Side-chain chemistry of a nanobody against a DUF3617 family protein

A site built largely from β-strands, with nonpolar side chains set among polar and charged ones, poses a double problem. A binder must cover the oily surface closely while offering partners to the polar groups that it strips of water. Here the site belongs to a DUF3617 family protein from Pseudocitrobacter faecalis, and the binder is a nanobody.

Target sequence, possibly one domain of the protein: MKRVKLAAIFAFTLAGSHSAMALDIQPGEWVRESTGKTTHVCYTEKMVAHLKKISPGNETTKEGCTNKYTKNTDTLLVNETICYKQDTKMHSVVEEKKISDTELRMNIKMDLESGGKKASFNTETVEKFVGKECSEASKGKAQK

Starting nanobody: EVQLVESGGGLVQAGGSLRLSCVASGIPYPLLALAWYRQPPGNERDWVATIALETTFYADSVKGRFTVSRDNAKNTLYLQMNSLEPEDTATYYCWDFFRAIWGQGTLVTVSS

Predicted structure:
Amino acid sequence: MKRVKLAAIFAFTLAGSHSAMALDIQPGEWVRESTGKTTHVCYTEKMVAHLKKISPGNETTKEGCTNKYTKNTDTLLVNETICYKQDTKMHSVVEEKKISDTELRMNIKMDLESGGKKASFNTETVEKFVGKECSEASKGKAQK
Amino acid sequence: EVQLVESGGGLVQAGGSLRLSCVASGIPYPLLALAWYRQPPGNERDWVATIALETTFYADSVKGRFTVSRDNAKNTLYLQMNSLEPEDTATYYCWDFFRAIWGQGTLVTVSS
């Protein structure tokens, strides 16, 4: 069983629970808009429930990459990834912020050096809730 | 289960072209930083090209001949290879920096 650790969004708190320490995402289909491109994503109830299991500070190292969640509150999830992979160095911080029950914002800061050339990114992606039912296209295999 | 699956490899004459694809399955997240590597027979994997967000990077040996691109709606990374040389013979792998995973590879053979 191999889960890729991603800067991806997981949800959220229930009233009166210790999950006040987890990003609160409404499960369902969302549309993600970035720089003239759109993508549909499905945040399943299983994925959302998993966010309650993320303890800030836990770190995973694999294949020259280190992945760590540094914050997980009811409105903010932060992931830091550092990779050193032959001729490429990457350092990213991805923040997922809850704006409302129907709007999330993902801020991506990334420094990359590849082949002796450097690039830096600081960009924002907006995600809008579409509905509780995910389309088959947005579900992927992870849904099952 | 997240997987990367390469395709499009094959046998081609020097000077020819191939387009490789790498399809990401089981991924609900955007493809932020991806790369192509290649492993010539009997050698270690060498970096070929990287795409991060909208920026591309190329090894000197392929610059001007290869183009990396992606289609986020299809969760697919592409490598367009033109003006192929016998030295380009290798198994080509895609790599996802955020998930720290490799694909299974696709063999490209360039004959003289």

Residues are numbered sequentially along each chain, not by an antibody scheme. All structures here are models, and every effect on binding is an estimate that no experiment has checked. Each variant is built on and compared with the template, the best design so far. Substitutions are always in the binder.

1. L53F changes a CDR2 leucine that rests against target Phe121. The substitution is predicted to boost binding, and this variant becomes the template. Phe53 keeps that contact and also reaches target Ile108, Met110 and Thr123. The broad ring probably covers more of this mostly nonpolar patch than leucine can.

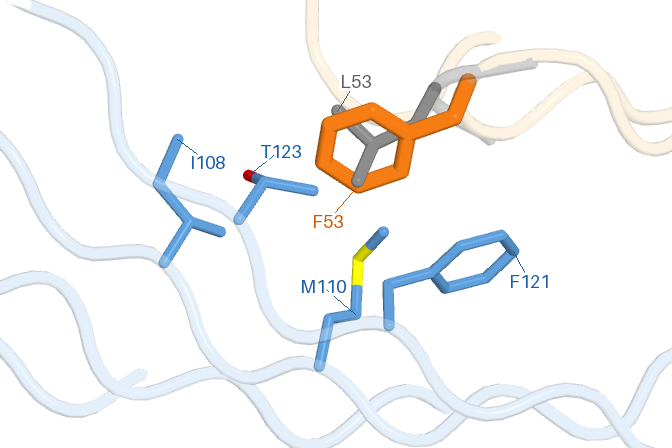
L53F beside target Ile108, Met110, Phe121 and Thr123, with the old side chain gray, the new one orange and target residues blue. In every panel, a dashed line is a polar contact in that particular model; the text follows the consensus of the predictions, so the two can differ.

2. Y29R replaces a CDR1 tyrosine that only grazes target Arg32. Predicted binding is essentially unchanged, and the template stays. Arg29 brushes target Arg32, Tyr69 and Asn79, so one loosely engaged side chain seems to have replaced another.

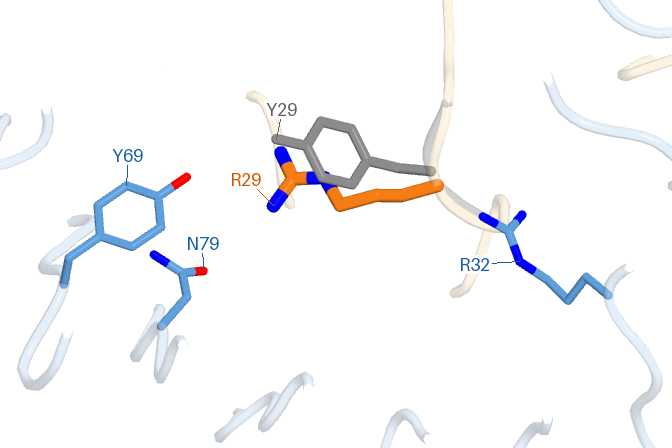
Y29R with target Arg32, Tyr69 and Asn79.

3. F97W enlarges a CDR3 ring that lies against target Cys83, Lys85, Thr88 and Met90. This is predicted to diminish binding greatly, so Phe97 remains. Trp97 keeps those neighbors and adds target Leu112, but the binder shifts, and its Tyr37 loses a hydrogen bond to the backbone of target Lys85. The indole is probably too large to fit without displacing the rest of the interface.

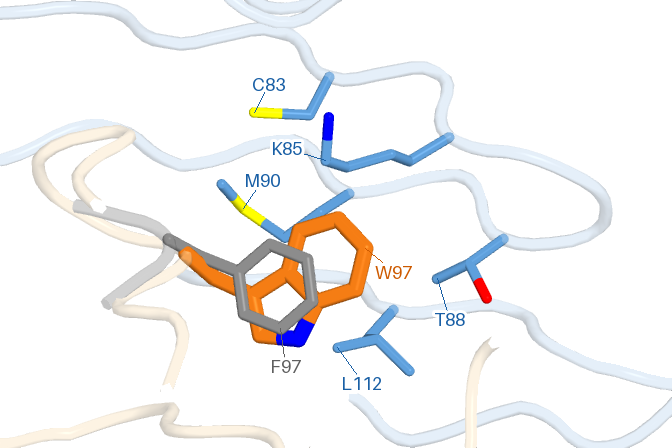
F97W with target Cys83, Lys85, Thr88, Met90 and Leu112.

4. L32I moves the branch point of a CDR1 side chain that contacts target Ile108. Modeled binding holds about level, and the template is retained. Ile32 leans on target Met110 instead, apparently trading one nonpolar contact for another of similar worth.

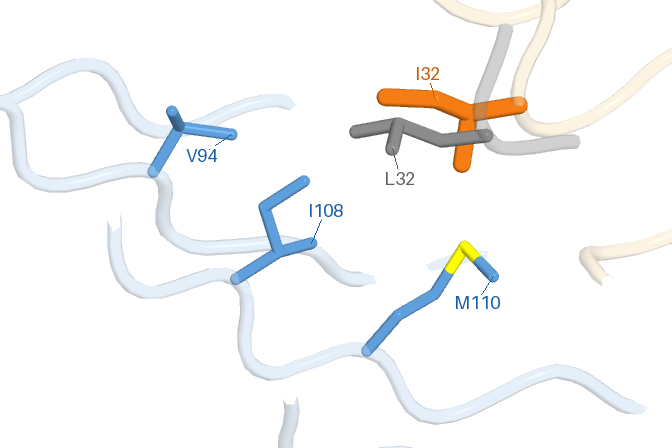
L32I with target Val94, Ile108 and Met110.

5. P28W, P30D, F53L and W95N come together. Both CDR1 prolines meet target Arg32, Pro28 through a backbone hydrogen bond. Phe53 covers the patch around target Phe121, and Trp95 in CDR3 lies against target Glu63, Cys65 and Lys85. The set is predicted to diminish binding sharply and is dropped. In a shifted pose, Trp28 merely skims target Tyr69 and Leu53 holds only target Ile108, while Asp30 forms a salt bridge with target Arg32 and Asn95 hydrogen-bonds to target Lys85. The new polar links apparently cannot repay the lost packing. Undoing L53F probably contributes, but the blame cannot be apportioned.

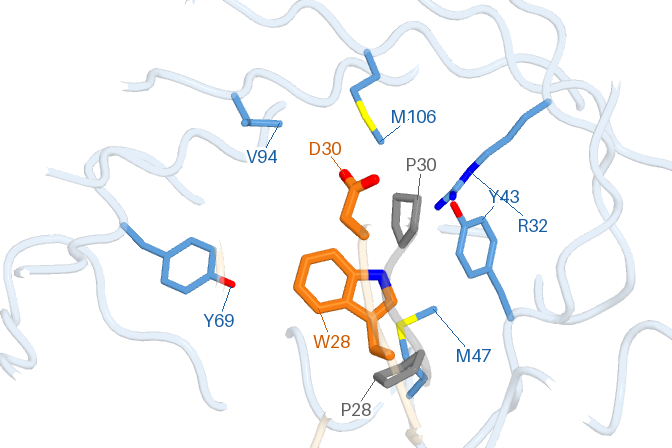
P28W and P30D, with the old binder laid onto the new pose, near target Arg32, Tyr43, Met47, Tyr69, Val94 and Met106.

6. F97Y adds a hydroxyl to the ring that sits against target Cys83, Lys85, Thr88 and Met90. The predicted effect is neutral, and the template keeps Phe97. Tyr97 preserves the packing and hydrogen-bonds to target Thr88, while binder Thr50 loses its bond to target Ser114. A single six-membered ring seems to fit with or without the hydroxyl.

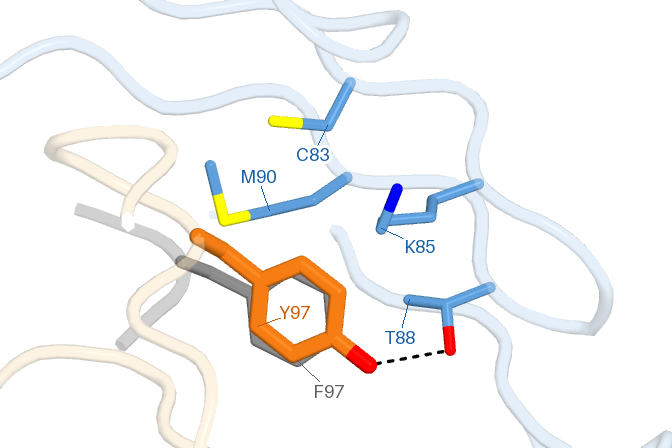
F97Y with target Cys83, Lys85, Thr88 and Met90.

7. F53A trims to a methyl group the side chain that spans target Ile108, Met110, Phe121 and Thr123. The change is predicted to diminish binding severely and is not kept. Ala53 touches only target Phe121, and the binder's framework loses contacts with target Gln86. Leaving most of the patch uncovered is the likely cost.

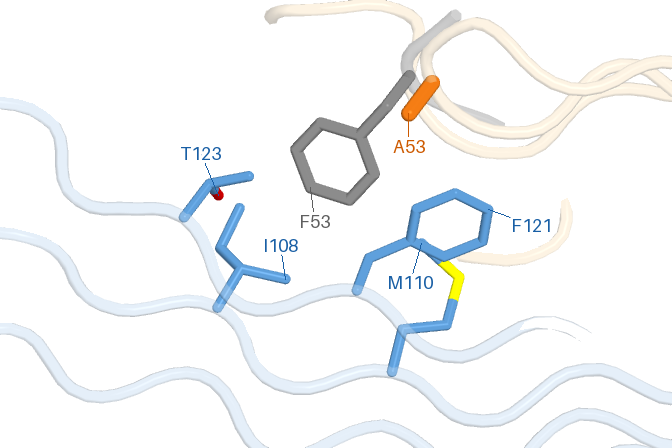
F53A with target Ile108, Met110, Phe121 and Thr123.

8. F97R puts a flexible cation in place of the ring beside target Cys83, Lys85, Thr88 and Met90. It is predicted to diminish binding heavily, and the template stands. The model finds no reliable arrangement for the complex, so new contacts cannot be described. Burying a positive charge near target Lys85 is a plausible difficulty.

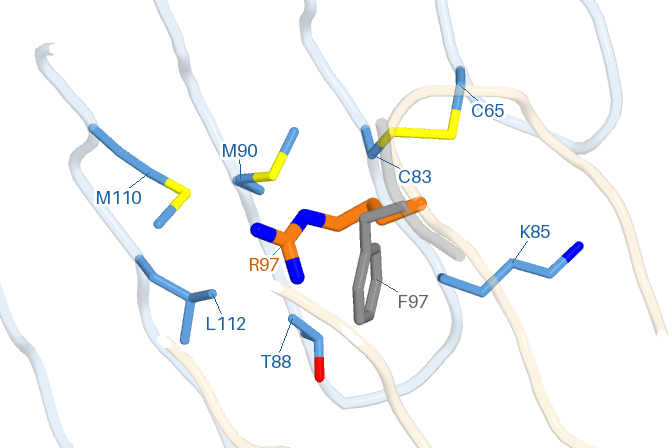
F97R, laid onto the earlier design's pose, with target Cys65, Cys83, Lys85, Thr88, Met90, Met110 and Leu112.

9. F53G removes the side chain that covers target Ile108, Met110, Phe121 and Thr123. A large drop in binding is predicted, so Phe53 stays. Gly53 scarcely reaches target Phe121. As with alanine, lost nonpolar coverage is the simplest explanation, and glycine may also loosen the loop.

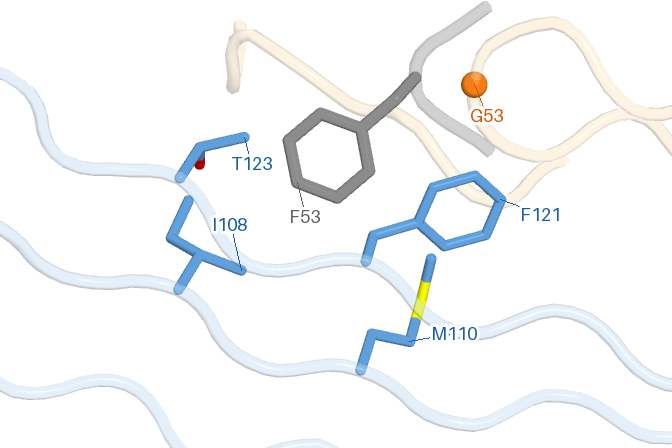
F53G with target Ile108, Met110, Phe121 and Thr123.

10. F57L alters a CDR2 ring that rests on target Leu112, Ser114 and Lys117. This is predicted to diminish binding, and the variant is set aside. Leu57 keeps the serine and lysine but misses target Leu112, and framework hydrogen bonds to target Gln86 disappear. A salt bridge forms between binder Asp60 and target Lys117, yet it seems not to make up for the ring's longer reach.

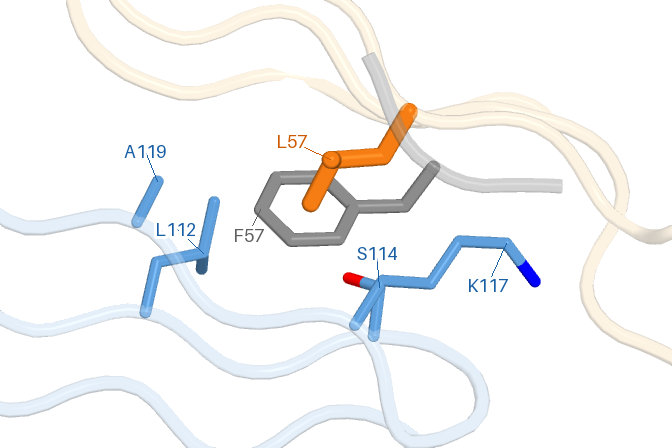
F57L with target Leu112, Ser114, Lys117 and Ala119.

11. F98N places a small amide where a CDR3 ring, in the current template, packs only against target Val94. The substitution is predicted to boost binding and is carried forward. Asn98 hydrogen-bonds to target Ser92 and, through its backbone, to target Asn67. Framework contacts also rearrange, with binder Tyr37 now bonding to target Asp87 instead of the Lys85 backbone. This partly polar stretch of the sheet probably suits a hydrogen-bonding side chain better than a lightly packed ring.

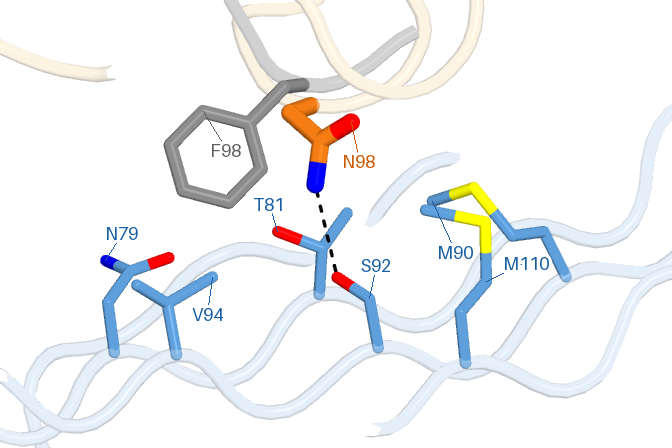
F98N with target Asn79, Thr81, Met90, Ser92, Val94 and Met110.

12. Y29R, P30Y, A33V and A100Q are combined. In CDR1, Tyr29 now touches target Met106, Pro30 touches target Arg32 and Met106, and Ala33 touches target Met110. In CDR3, Ala100 lies against target Lys62 and bonds to it through the backbone. Together they are predicted to boost binding, and all four enter the template. Arg29 forms a salt bridge with target Glu96, hydrogen-bonds to target Tyr69 and Arg32, and packs against target Tyr43 and Met47. Tyr30 covers target Val94 and Met106, and Val33 spans target Met90, Met110 and Leu112. Gln100 adds hydrogen bonds to target Thr60 and the backbone of target Cys65. Fuller packing and well-matched polar groups probably both help, but no single substitution can be credited. Y29R alone was neutral in an earlier template, which suggests that its contacts depend on the surrounding residues.

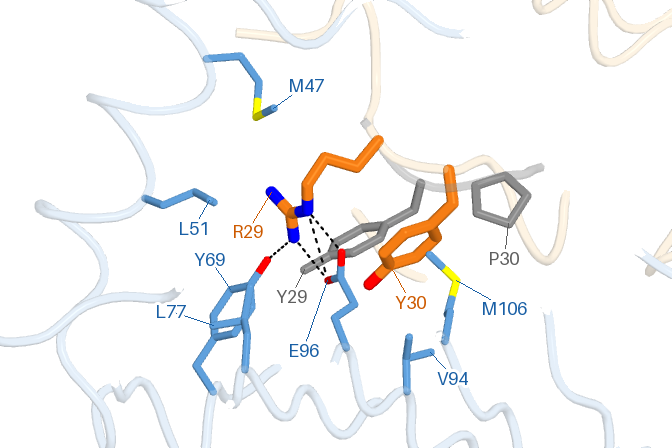
Y29R and P30Y with target Met47, Leu51, Tyr69, Leu77, Val94, Glu96 and Met106.

13. F53D introduces a carboxylate where the ring now lies on target Ile108, Met110 and Phe121. The model predicts greatly diminished binding, and the template is unchanged. Asp53 makes no lasting contact, and binder Leu32 also loses its hold on target Ile108 and Met110. The patch offers no countercharge, so the aspartate probably stays in water.

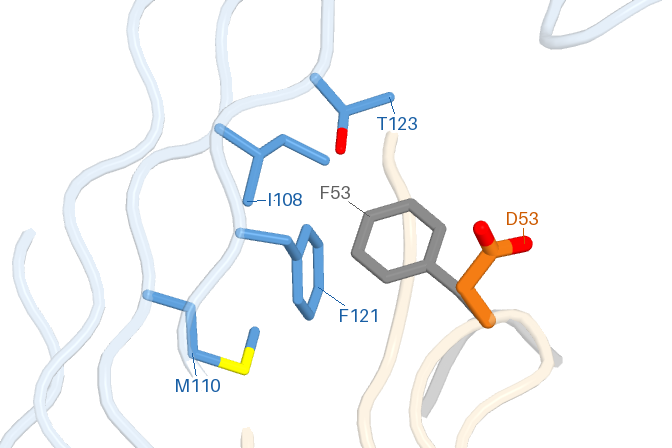
F53D with target Ile108, Met110, Phe121 and Thr123.

14. I27V, Y30L, T50H and Q100W are made at once. Ile27 contacts target Cys42, Tyr30 covers target Val94 and Met106, Thr50 only skims target Thr88 and Ser114, and Gln100 hydrogen-bonds to target Thr60, Lys62 and Cys65. The combination is predicted to diminish binding steeply and is discarded. The binder moves, Val27 and Leu30 lose steady contact, and Arg29 gives up its hydrogen bonds to target Arg32 and Tyr69. His50 meets target Leu112, and Trp100 packs along target Thr60, Thr61, Lys62, Cys65 and Asn67 without the glutamine's hydrogen bonds. Both the smaller CDR1 residues and the bulky indole may contribute.

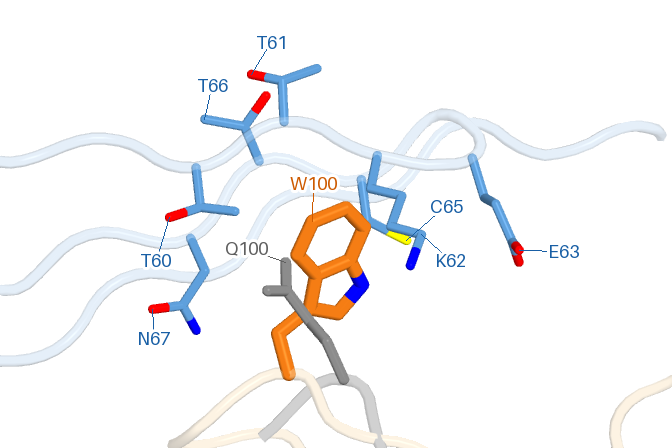
Q100W with target Thr60, Thr61, Lys62, Glu63, Cys65, Thr66 and Asn67.

15. Q100Y changes only the glutamine that bonds to target Thr60, Lys62 and Cys65. It is predicted to diminish binding by a wide margin, so Gln100 is retained. Tyr100 keeps the backbone bond to target Lys62 and gains hydrogen bonds to target Asn67 and Thr81, but those to Thr60 and Cys65 are gone. In CDR1, Arg29, Leu32 and Val33 also lose contacts. The slender amide probably reaches the target's backbone in a way that a rigid ring cannot without disturbing the wider fit.

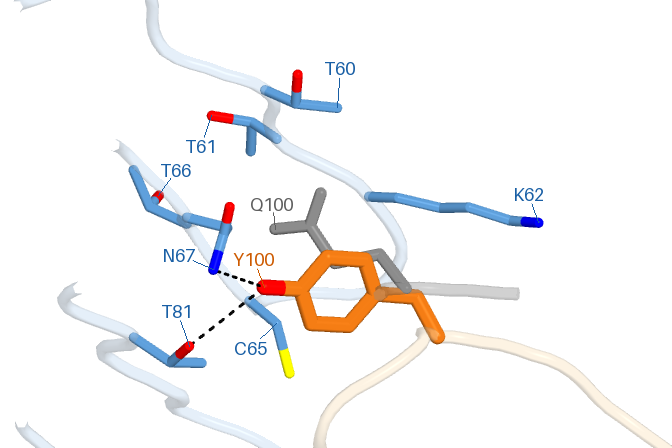
Q100Y with target Thr60, Thr61, Lys62, Cys65, Thr66, Asn67 and Thr81.

16. I101T makes a polar residue of a CDR3 isoleucine that hardly reaches target Lys62. Little or no change in binding is predicted, and the template stays. Thr101 has no persistent target contact, consistent with a position at the margin of the interface.

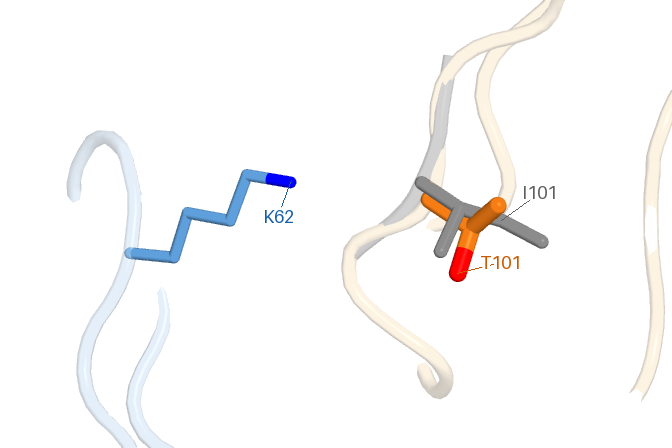
I101T with target Lys62.

17. N98K replaces the asparagine that now hydrogen-bonds to target Asn67, Thr81 and Ser92. Predicted binding remains about the same, and the template keeps Asn98. Lys98 reaches farther, bonding to target Tyr69 and packing against target Asn79, while binder Arg29 loses its own bond to Tyr69. The position appears to accept different polar side chains, each finding its own partners.

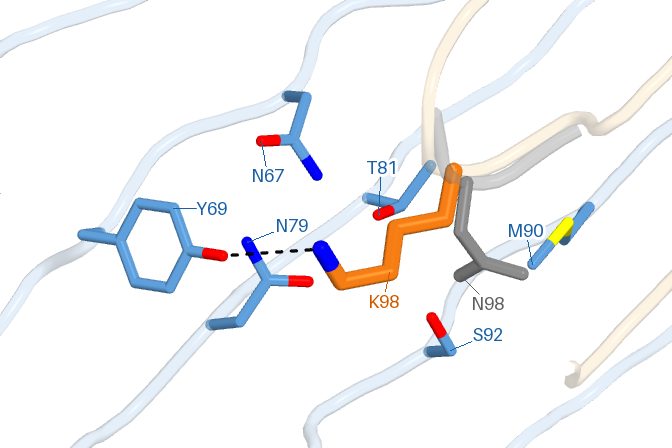
N98K with target Asn67, Tyr69, Asn79, Thr81, Met90 and Ser92.

The best design overall is variant 12, which carries Y29R, P30Y, A33V, L53F, F98N and A100Q. It is predicted to bind far better than the starting nanobody, and its interface is modeled with confidence.

Final sequence: EVQLVESGGGLVQAGGSLRLSCVASGIPRYLLVLAWYRQPPGNERDWVATIAFETTFYADSVKGRFTVSRDNAKNTLYLQMNSLEPEDTATYYCWDFNRQIWGQGTLVTVSS

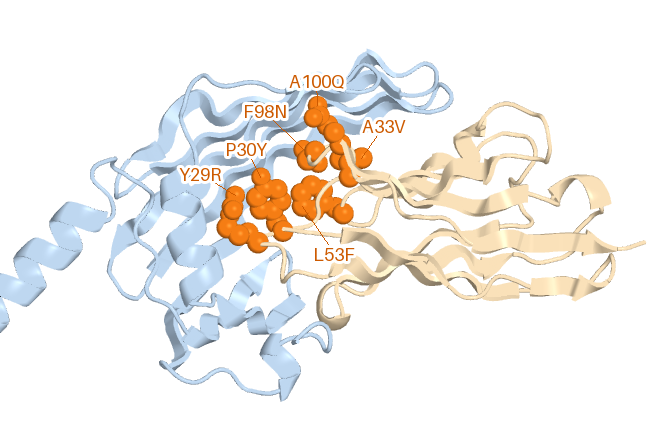
The whole final complex, with the target pale blue, the binder pale orange and the side chains that differ from the start as orange spheres.

For this target, the predictions favor an aromatic core bordered by well-placed polar groups. Binder position 53 does best with phenylalanine over target Ile108, Met110 and Phe121. Position 97 takes phenylalanine or tyrosine against target Cys83, Lys85, Thr88 and Met90, and position 57 prefers phenylalanine to leucine beside target Leu112. Leucine and isoleucine serve about equally at position 32.

On the polar side, the models favor a hydrogen-bonding residue at binder position 98, asparagine or lysine, and glutamine at 100 facing target Thr60 and Cys65. Arg29 paired with target Glu96, and Tyr30 and Val33 on nonpolar surface, are supported only as a group with Gln100. Position 101 appears to matter little.

The predictions argue against tiny or acidic residues at binder position 53, tryptophan or arginine at 97, and aromatic rings in place of Gln100. They also caution against any new contact that comes at the expense of the pose, because a local gain can cost contacts across the rest of the interface.